Side-chain requirements of a minibinder against a Leucobacter RES domain protein

The target, a RES domain-containing protein from Leucobacter, has the sequence: MSEFLPPPDAAAFPDLERDAGWVREVPPGTALARIFRAGGPHPAAWHSFRTYGPLDARFDPHPEPPGDAPGDGVLYAVLEQADVVQDTASAFAACMLEVFQATRIVRRTSGAPTLAVFESTRALRLLDLSDSDWVAVAGGNGAISSGDRMASRAWARAIRTRYPSLDGVISASSVVPSARVVALWSPAMDVLPQHPLAQLRLDRDELTGAINRIAERYGYVVLP

The starting design, a minibinder of 63 residues, has the sequence: MLTEKELKRKIEEAKSIEEALKYLEEFSGVDISKYDTSHISLKQFKHLHRVGGYFIRAFLKLK

The site on the target combines a largely hydrophobic surface (Phe92, Leu115, Val117, Leu197 and Leu200), an acidic loop running from Glu80 through Asp87, and a helix bearing Glu206, Leu207, Ala210 and Arg213. The binder meets it with helices 1, 3 and 4. All structures and effects on binding described here come from a model, and none has been measured. Each trial mutates the incumbent, the best design so far, and is compared with it.

Trial 1 makes the mutation R50W, and the predicted effect is strongly negative. Arg50, in binder helix 3, forms a salt bridge with target Glu80, lies against Ala82 and shares a backbone hydrogen bond with Gln81. Tryptophan offers a bulky ring with no charge, which probably suits this acidic loop poorly. The model cannot place the variant reliably, so its contacts are unknown.

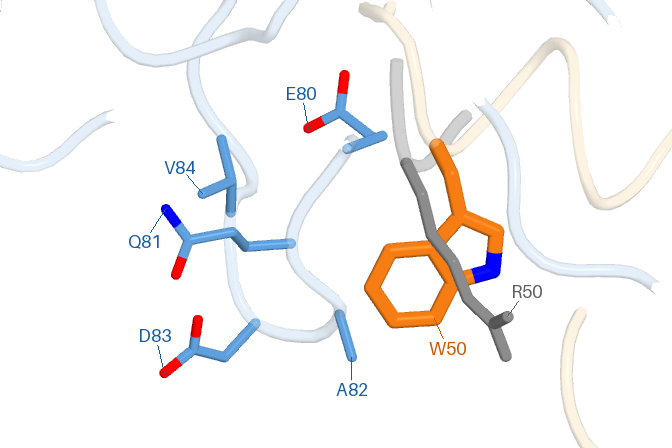
R50W, with the old side chain in gray, the new one in orange and target residues Glu80 to Val84 in blue. These views use one predicted model apiece and draw its polar contacts as dashes; the description keeps to bonds found in a majority of the models.

Trial 2 combines K5M, H47N and A58E, and the variant is less likely to bind, by the model. In the incumbent, Lys5 rests on target Val85, His47 hydrogen-bonds to target Glu80 and the Gly29 backbone, and Ala58 sits against target Glu206 and Leu207. A glutamate beside Glu206 might be repelled, but no dependable structure emerges and the mutations cannot be judged separately.

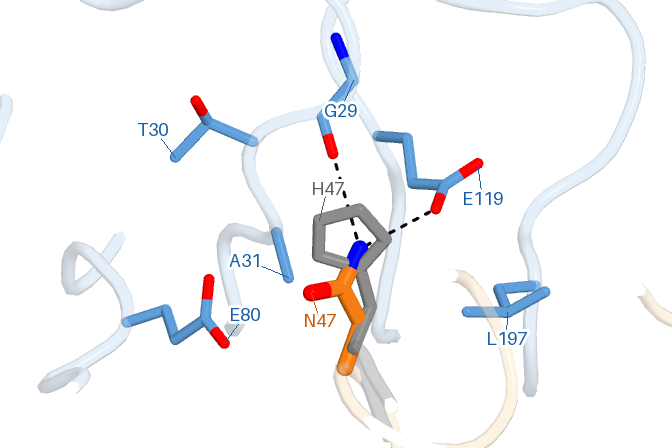
H47N beside target Gly29, Ala31, Glu80 and Glu119.

With H47S, Y54P and F55Y, trial 3 leaves predicted binding about unchanged. Binder Ser47 loses the histidine's hydrogen bonds, and Pro54 only grazes target Asp87, whereas Tyr54 lies against both Asp87 and Arg213. Binder Tyr55 keeps the phenylalanine's contacts with target Asp87 and Ala210 and adds Gly209 and Arg213. Either these gains offset the losses, or the lost contacts matter little. The incumbent stays.

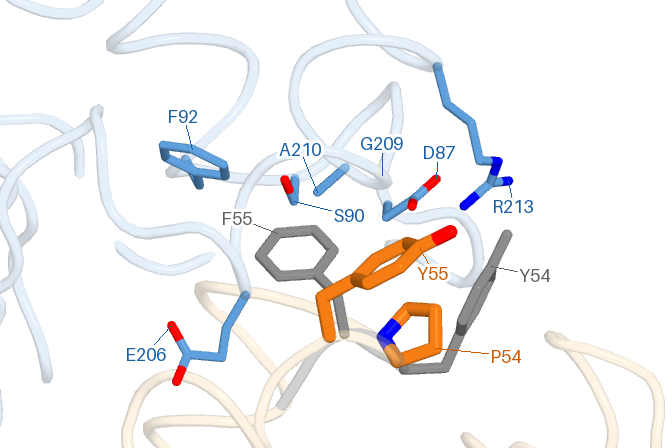
F55Y and Y54P near target Asp87, Gly209, Ala210 and Arg213.

Trial 4 introduces K8M, H47M and R50T, with a large negative predicted effect. In the incumbent, Lys8 of helix 1 hydrogen-bonds to the target backbone at Gln81 and Val84, while His47 and Arg50 both engage target Glu80. The mutations remove much of the polar chemistry facing this loop, which may be why the model finds no convincing arrangement for the complex.

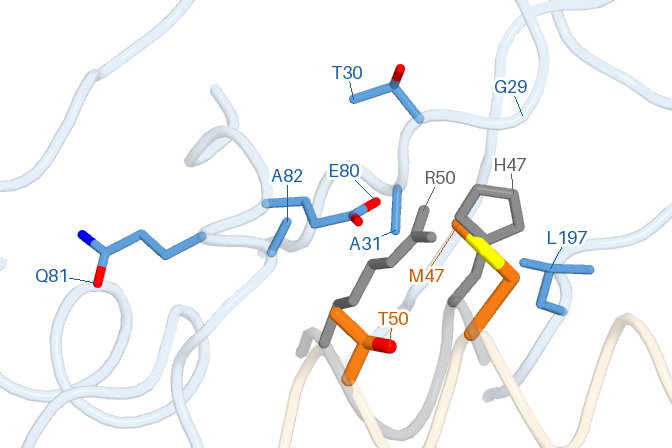
H47M and R50T with target Gly29, Glu80, Gln81 and Ala82.

In trial 5, Q44R, L48M and A58G make the design far less likely to bind, by the model. Binder Gln44 and Leu48, both in helix 3, originally touch target Leu197 and Val117 respectively, and Ala58 of helix 4 touches target Glu206 and Leu207. The variant's position is uncertain, and the old contacts do not reveal which mutation is responsible.

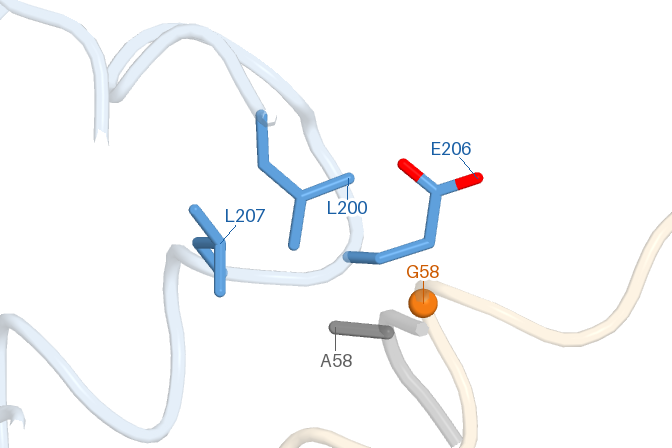
A58G, overlaid on the incumbent's pose, near target Leu200, Glu206 and Leu207.

Trial 6 tests L48R, V51F and F59I, and the predicted effect is sharply negative. Binder Leu48 and Val51 both cover target Val117, and binder Phe59 lies on target Leu115, Ala198 and Leu200. No trustworthy pose results. Plausibly, arginine brings an unwelcome charge to this nonpolar surface, phenylalanine crowds the valine's space, or isoleucine lacks the reach of the ring it replaces.

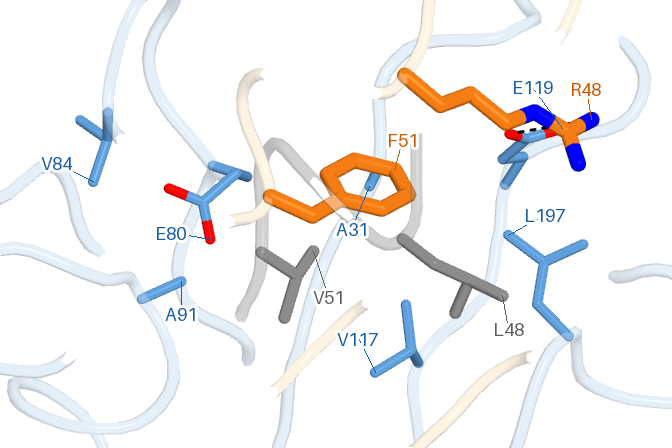
V51F and L48R among target Glu80, Ala91, Val117 and Leu197.

The mutations of trial 7 are L48V, A58L and F59Q, and by the model they make binding much less likely. They shorten the side chain facing target Val117, enlarge the one facing Glu206 and Leu207, and offer a polar amide to Leu115 and Leu200. Poorer hydrophobic packing is a reasonable inference, although the modelled complex is too uncertain to confirm it.

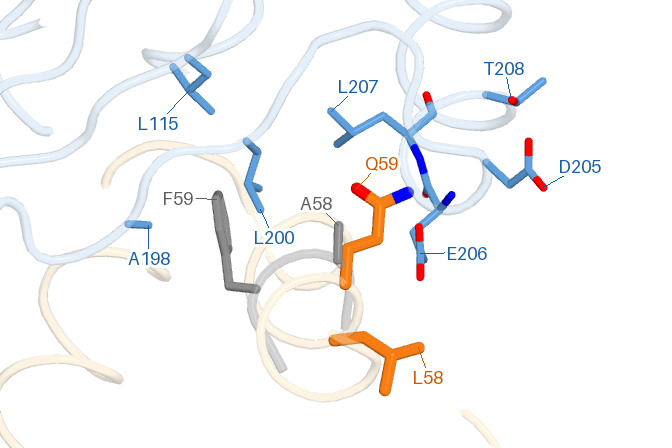
F59Q and A58L, overlaid on the incumbent's pose, with target Leu115, Leu200, Glu206 and Leu207.

Trial 8 makes R50H alone, and its predicted effect is strongly negative. Histidine is shorter than arginine and mostly uncharged at neutral pH, so it is unlikely to sustain the salt bridge to target Glu80. The binder has no well-defined placement.

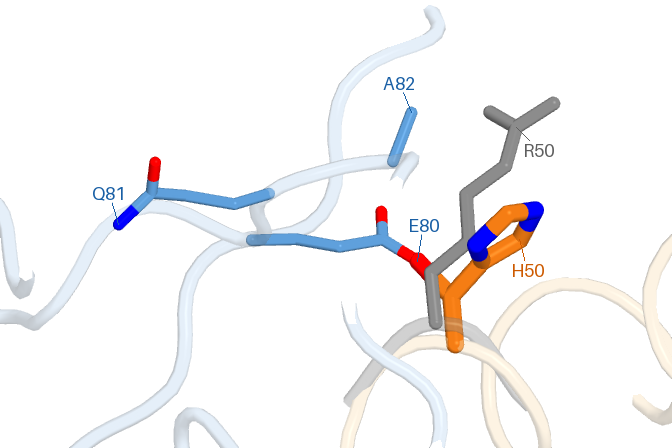
R50H beside target Glu80, Gln81 and Ala82.

R50Y, in trial 9, gives a design that is far less likely to bind, by the model. Its pose is also unresolved. Tyrosine could in principle donate a hydrogen bond to target Glu80, but a neutral donor on a rigid ring appears to be no substitute for arginine's flexible, charged side chain.

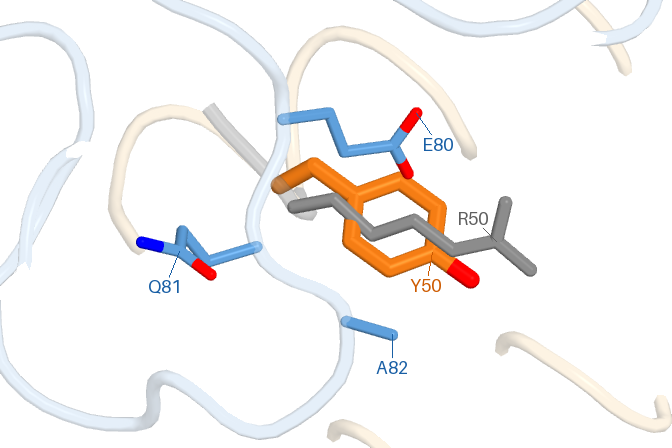
R50Y with target Glu80, Gln81 and Ala82.

Trial 10 makes L48F, with a large negative predicted effect. Binder Leu48 lies against target Val117, and with phenylalanine the model no longer settles on a complex. Since this single mutation preserves hydrophobic character, the position probably selects for size and shape as well.

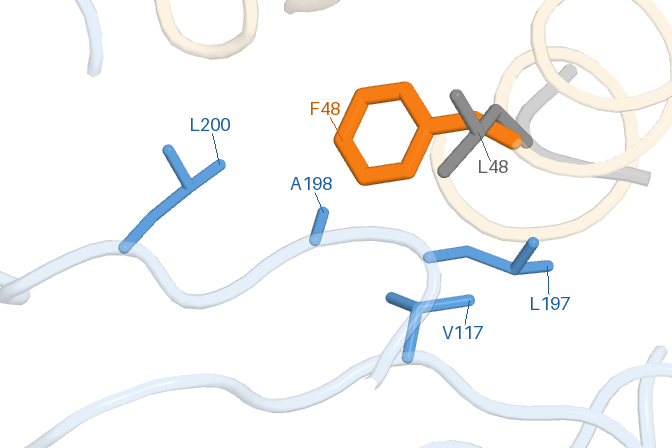
L48F facing target Val117, Leu197, Ala198 and Leu200.

Trial 11 brings together E4R, R50K and Y54L, and binding becomes much less likely, by the model. In the incumbent, Glu4 only brushes target Val85 and Gln86, Arg50 pairs with target Glu80, and Tyr54 lies against target Asp87 and Arg213. The new contacts cannot be read with confidence. Lysine keeps the charge at position 50, so charge alone may not suffice, but either accompanying mutation could also account for the loss.

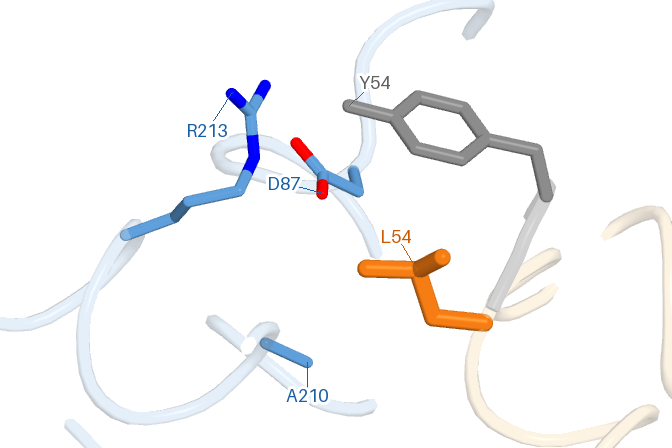
Y54L, overlaid on the incumbent's pose, near target Asp87, Ala210 and Arg213.

For A58L on its own, in trial 12, the predicted effect is negative. The alanine's methyl group already meets target Glu206 and Leu207, so leucine may lack room, though there is no reliable structure to show this. The loss is smaller than in trial 7, suggesting that L48V, F59Q or both add harm there.

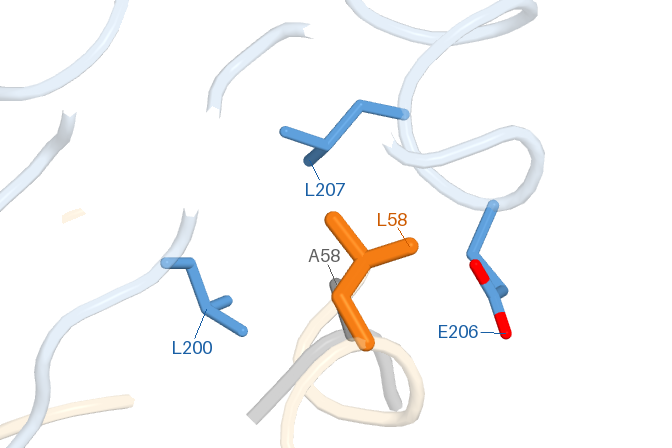
A58L beside target Leu200, Glu206 and Leu207.

Trial 13 makes R50E, and the variant is far less likely to bind, by the model. No clear pose is found, but an acid replacing the partner of target Glu80 would be expected to turn attraction into repulsion. Like tryptophan, histidine and tyrosine, glutamate gives up the arginine salt bridge, which is the simplest shared explanation.

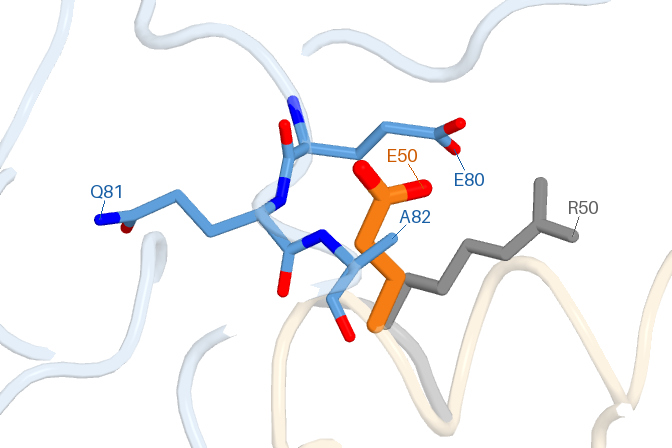
R50E, overlaid on the incumbent's pose, with target Glu80, Gln81 and Ala82.

Trial 14 combines K8H, Y54S and A58G, and the predicted effect is strongly positive. Binder His8 gives up the lysine's hydrogen bonds to the target backbone at Gln81 and Val84, stays against Val84 and Val85, and hydrogen-bonds to Asp87. Binder Ser54 exchanges the tyrosine's packing for hydrogen bonds to the same aspartate, through both its side chain and its backbone. Binder Gly58 loses the alanine's packing against target Glu206 and Leu207, while its backbone gains a hydrogen bond to target Arg204.

Unmutated positions also respond. Binder Glu4 now hydrogen-bonds to the backbone of target Asp87 and forms a salt bridge with Arg213, while binder Arg50 and Phe59 lose touch with target Ala82 and Ala198 respectively. A carboxylate is generally better served by hydrogen-bond donors than by packing alone, and smaller residues may let helix 4 settle more closely. No one mutation can take the credit, and all three pass into the new incumbent.

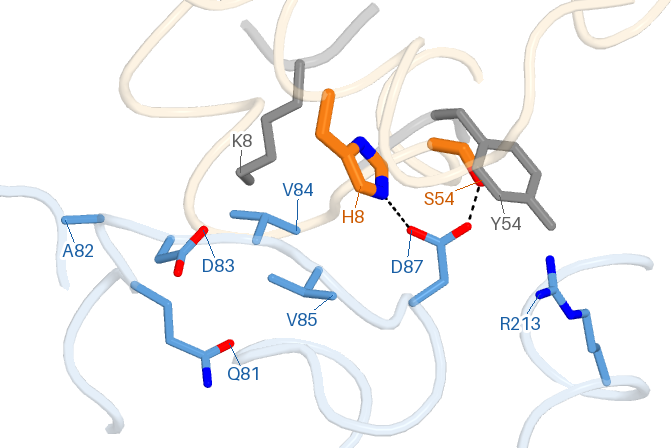
K8H and Y54S with target Val84, Val85, Asp87 and Arg213.

In trial 15, K61P makes the design more likely to bind, by the model. The position lies in the binder loop after helix 4, and lysine and proline alike make only glancing contact with target Arg204, so the contacts do not explain the gain. Proline may stiffen the loop, or removing a positive charge near the arginine may help. The mutation is carried forward.

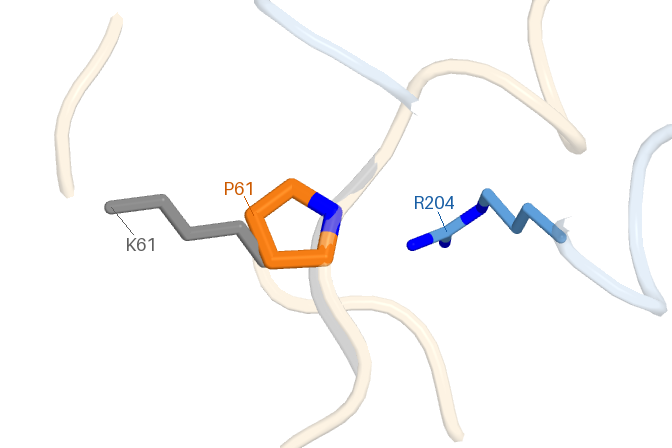
K61P near target Arg204.

Trial 16 applies H47K, F55D and G58A, and the predicted effect is strongly negative. In the incumbent, Phe55 nestles among target Asp87, Phe92, Ala210, Arg213 and Ile214. Aspartate there forms a salt bridge with Arg213, but loses Phe92 and Ile214 and sits close to the like charge of Asp87. Binder Lys47 keeps the bond to target Gly29 and trades Glu80 for a salt bridge with Glu119. Binder Ala58 retains the bond to target Arg204 and regains Glu206 and Leu207.

Elsewhere, binder Glu4 loses its salt bridge, binder Phe59 leaves target Leu200 and Leu207 for Val117, and binder Val51 gains packing against target Ala91. The new salt bridges apparently fail to repay the lost hydrophobic contacts and added repulsion. F55D is a plausible cause, though it is not tested alone, and the incumbent stands.

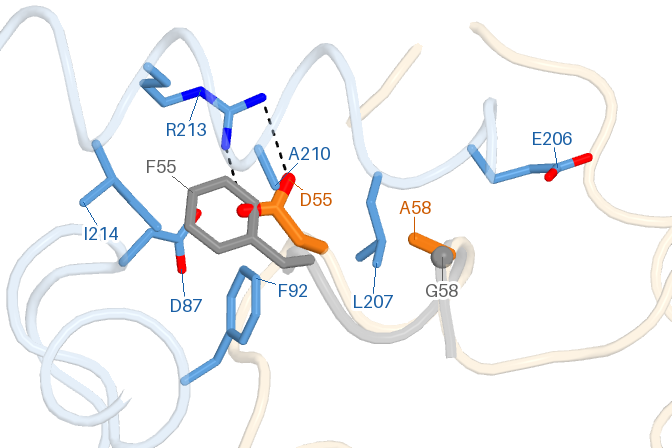
F55D and G58A among target Asp87, Phe92, Leu207, Arg213 and Ile214.

With Q44H, R50N and L60P, trial 17 yields a design much less likely to bind, by the model. In the incumbent, Gln44 hydrogen-bonds to target Glu119, Arg50 pairs with target Glu80, and the backbone of loop residue Leu60 bonds to target Arg204. Asparagine cannot form the salt bridge and proline may reshape the loop, but the variant cannot be positioned with confidence and the causes remain entangled.

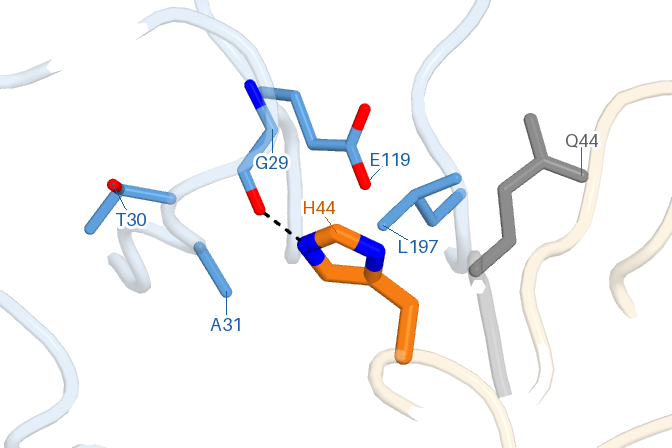
Q44H near target Gly29, Ala31, Glu119 and Leu197.

The best design overall carries K8H, Y54S, A58G and K61P. Its interface is confidently predicted, and by the model it is far more likely to bind than the starting design.

Its sequence is: MLTEKELHRKIEEAKSIEEALKYLEEFSGVDISKYDTSHISLKQFKHLHRVGGSFIRGFLPLK

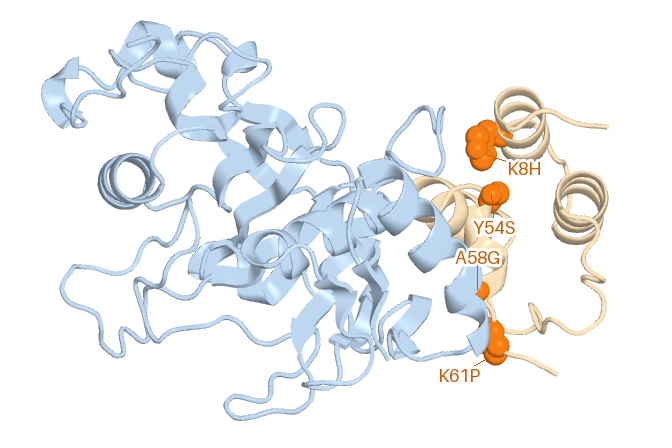
The whole final complex, with the target in pale blue, the binder in pale orange and the side chains that differ from the start as orange spheres.

The predictions favor a binder that pairs well-fitted hydrophobic residues with polar partners for the target's acidic loop. The clearest requirement is arginine at binder position 50, opposite target Glu80. Leucine is preferred to phenylalanine at position 48, over target Val117 and Leu197. Binder Val51, Phe55 and Phe59 supply much of the remaining packing, with Val51 against target Ala33 and Val117 and both rings against target Phe92, although these positions are varied only in combination. Tyrosine at 55 and serine at 47 appear tolerated in one such combination.

Around this core, the predictions favor binder His8, Ser54 and Gly58 as a set, providing hydrogen bonds to target Asp87 and Arg204, together with proline at 61. They argue against replacing binder Arg50 or adding bulk at 48 or 58 and, more tentatively, against an acid at 55 or a non-aromatic residue at 59.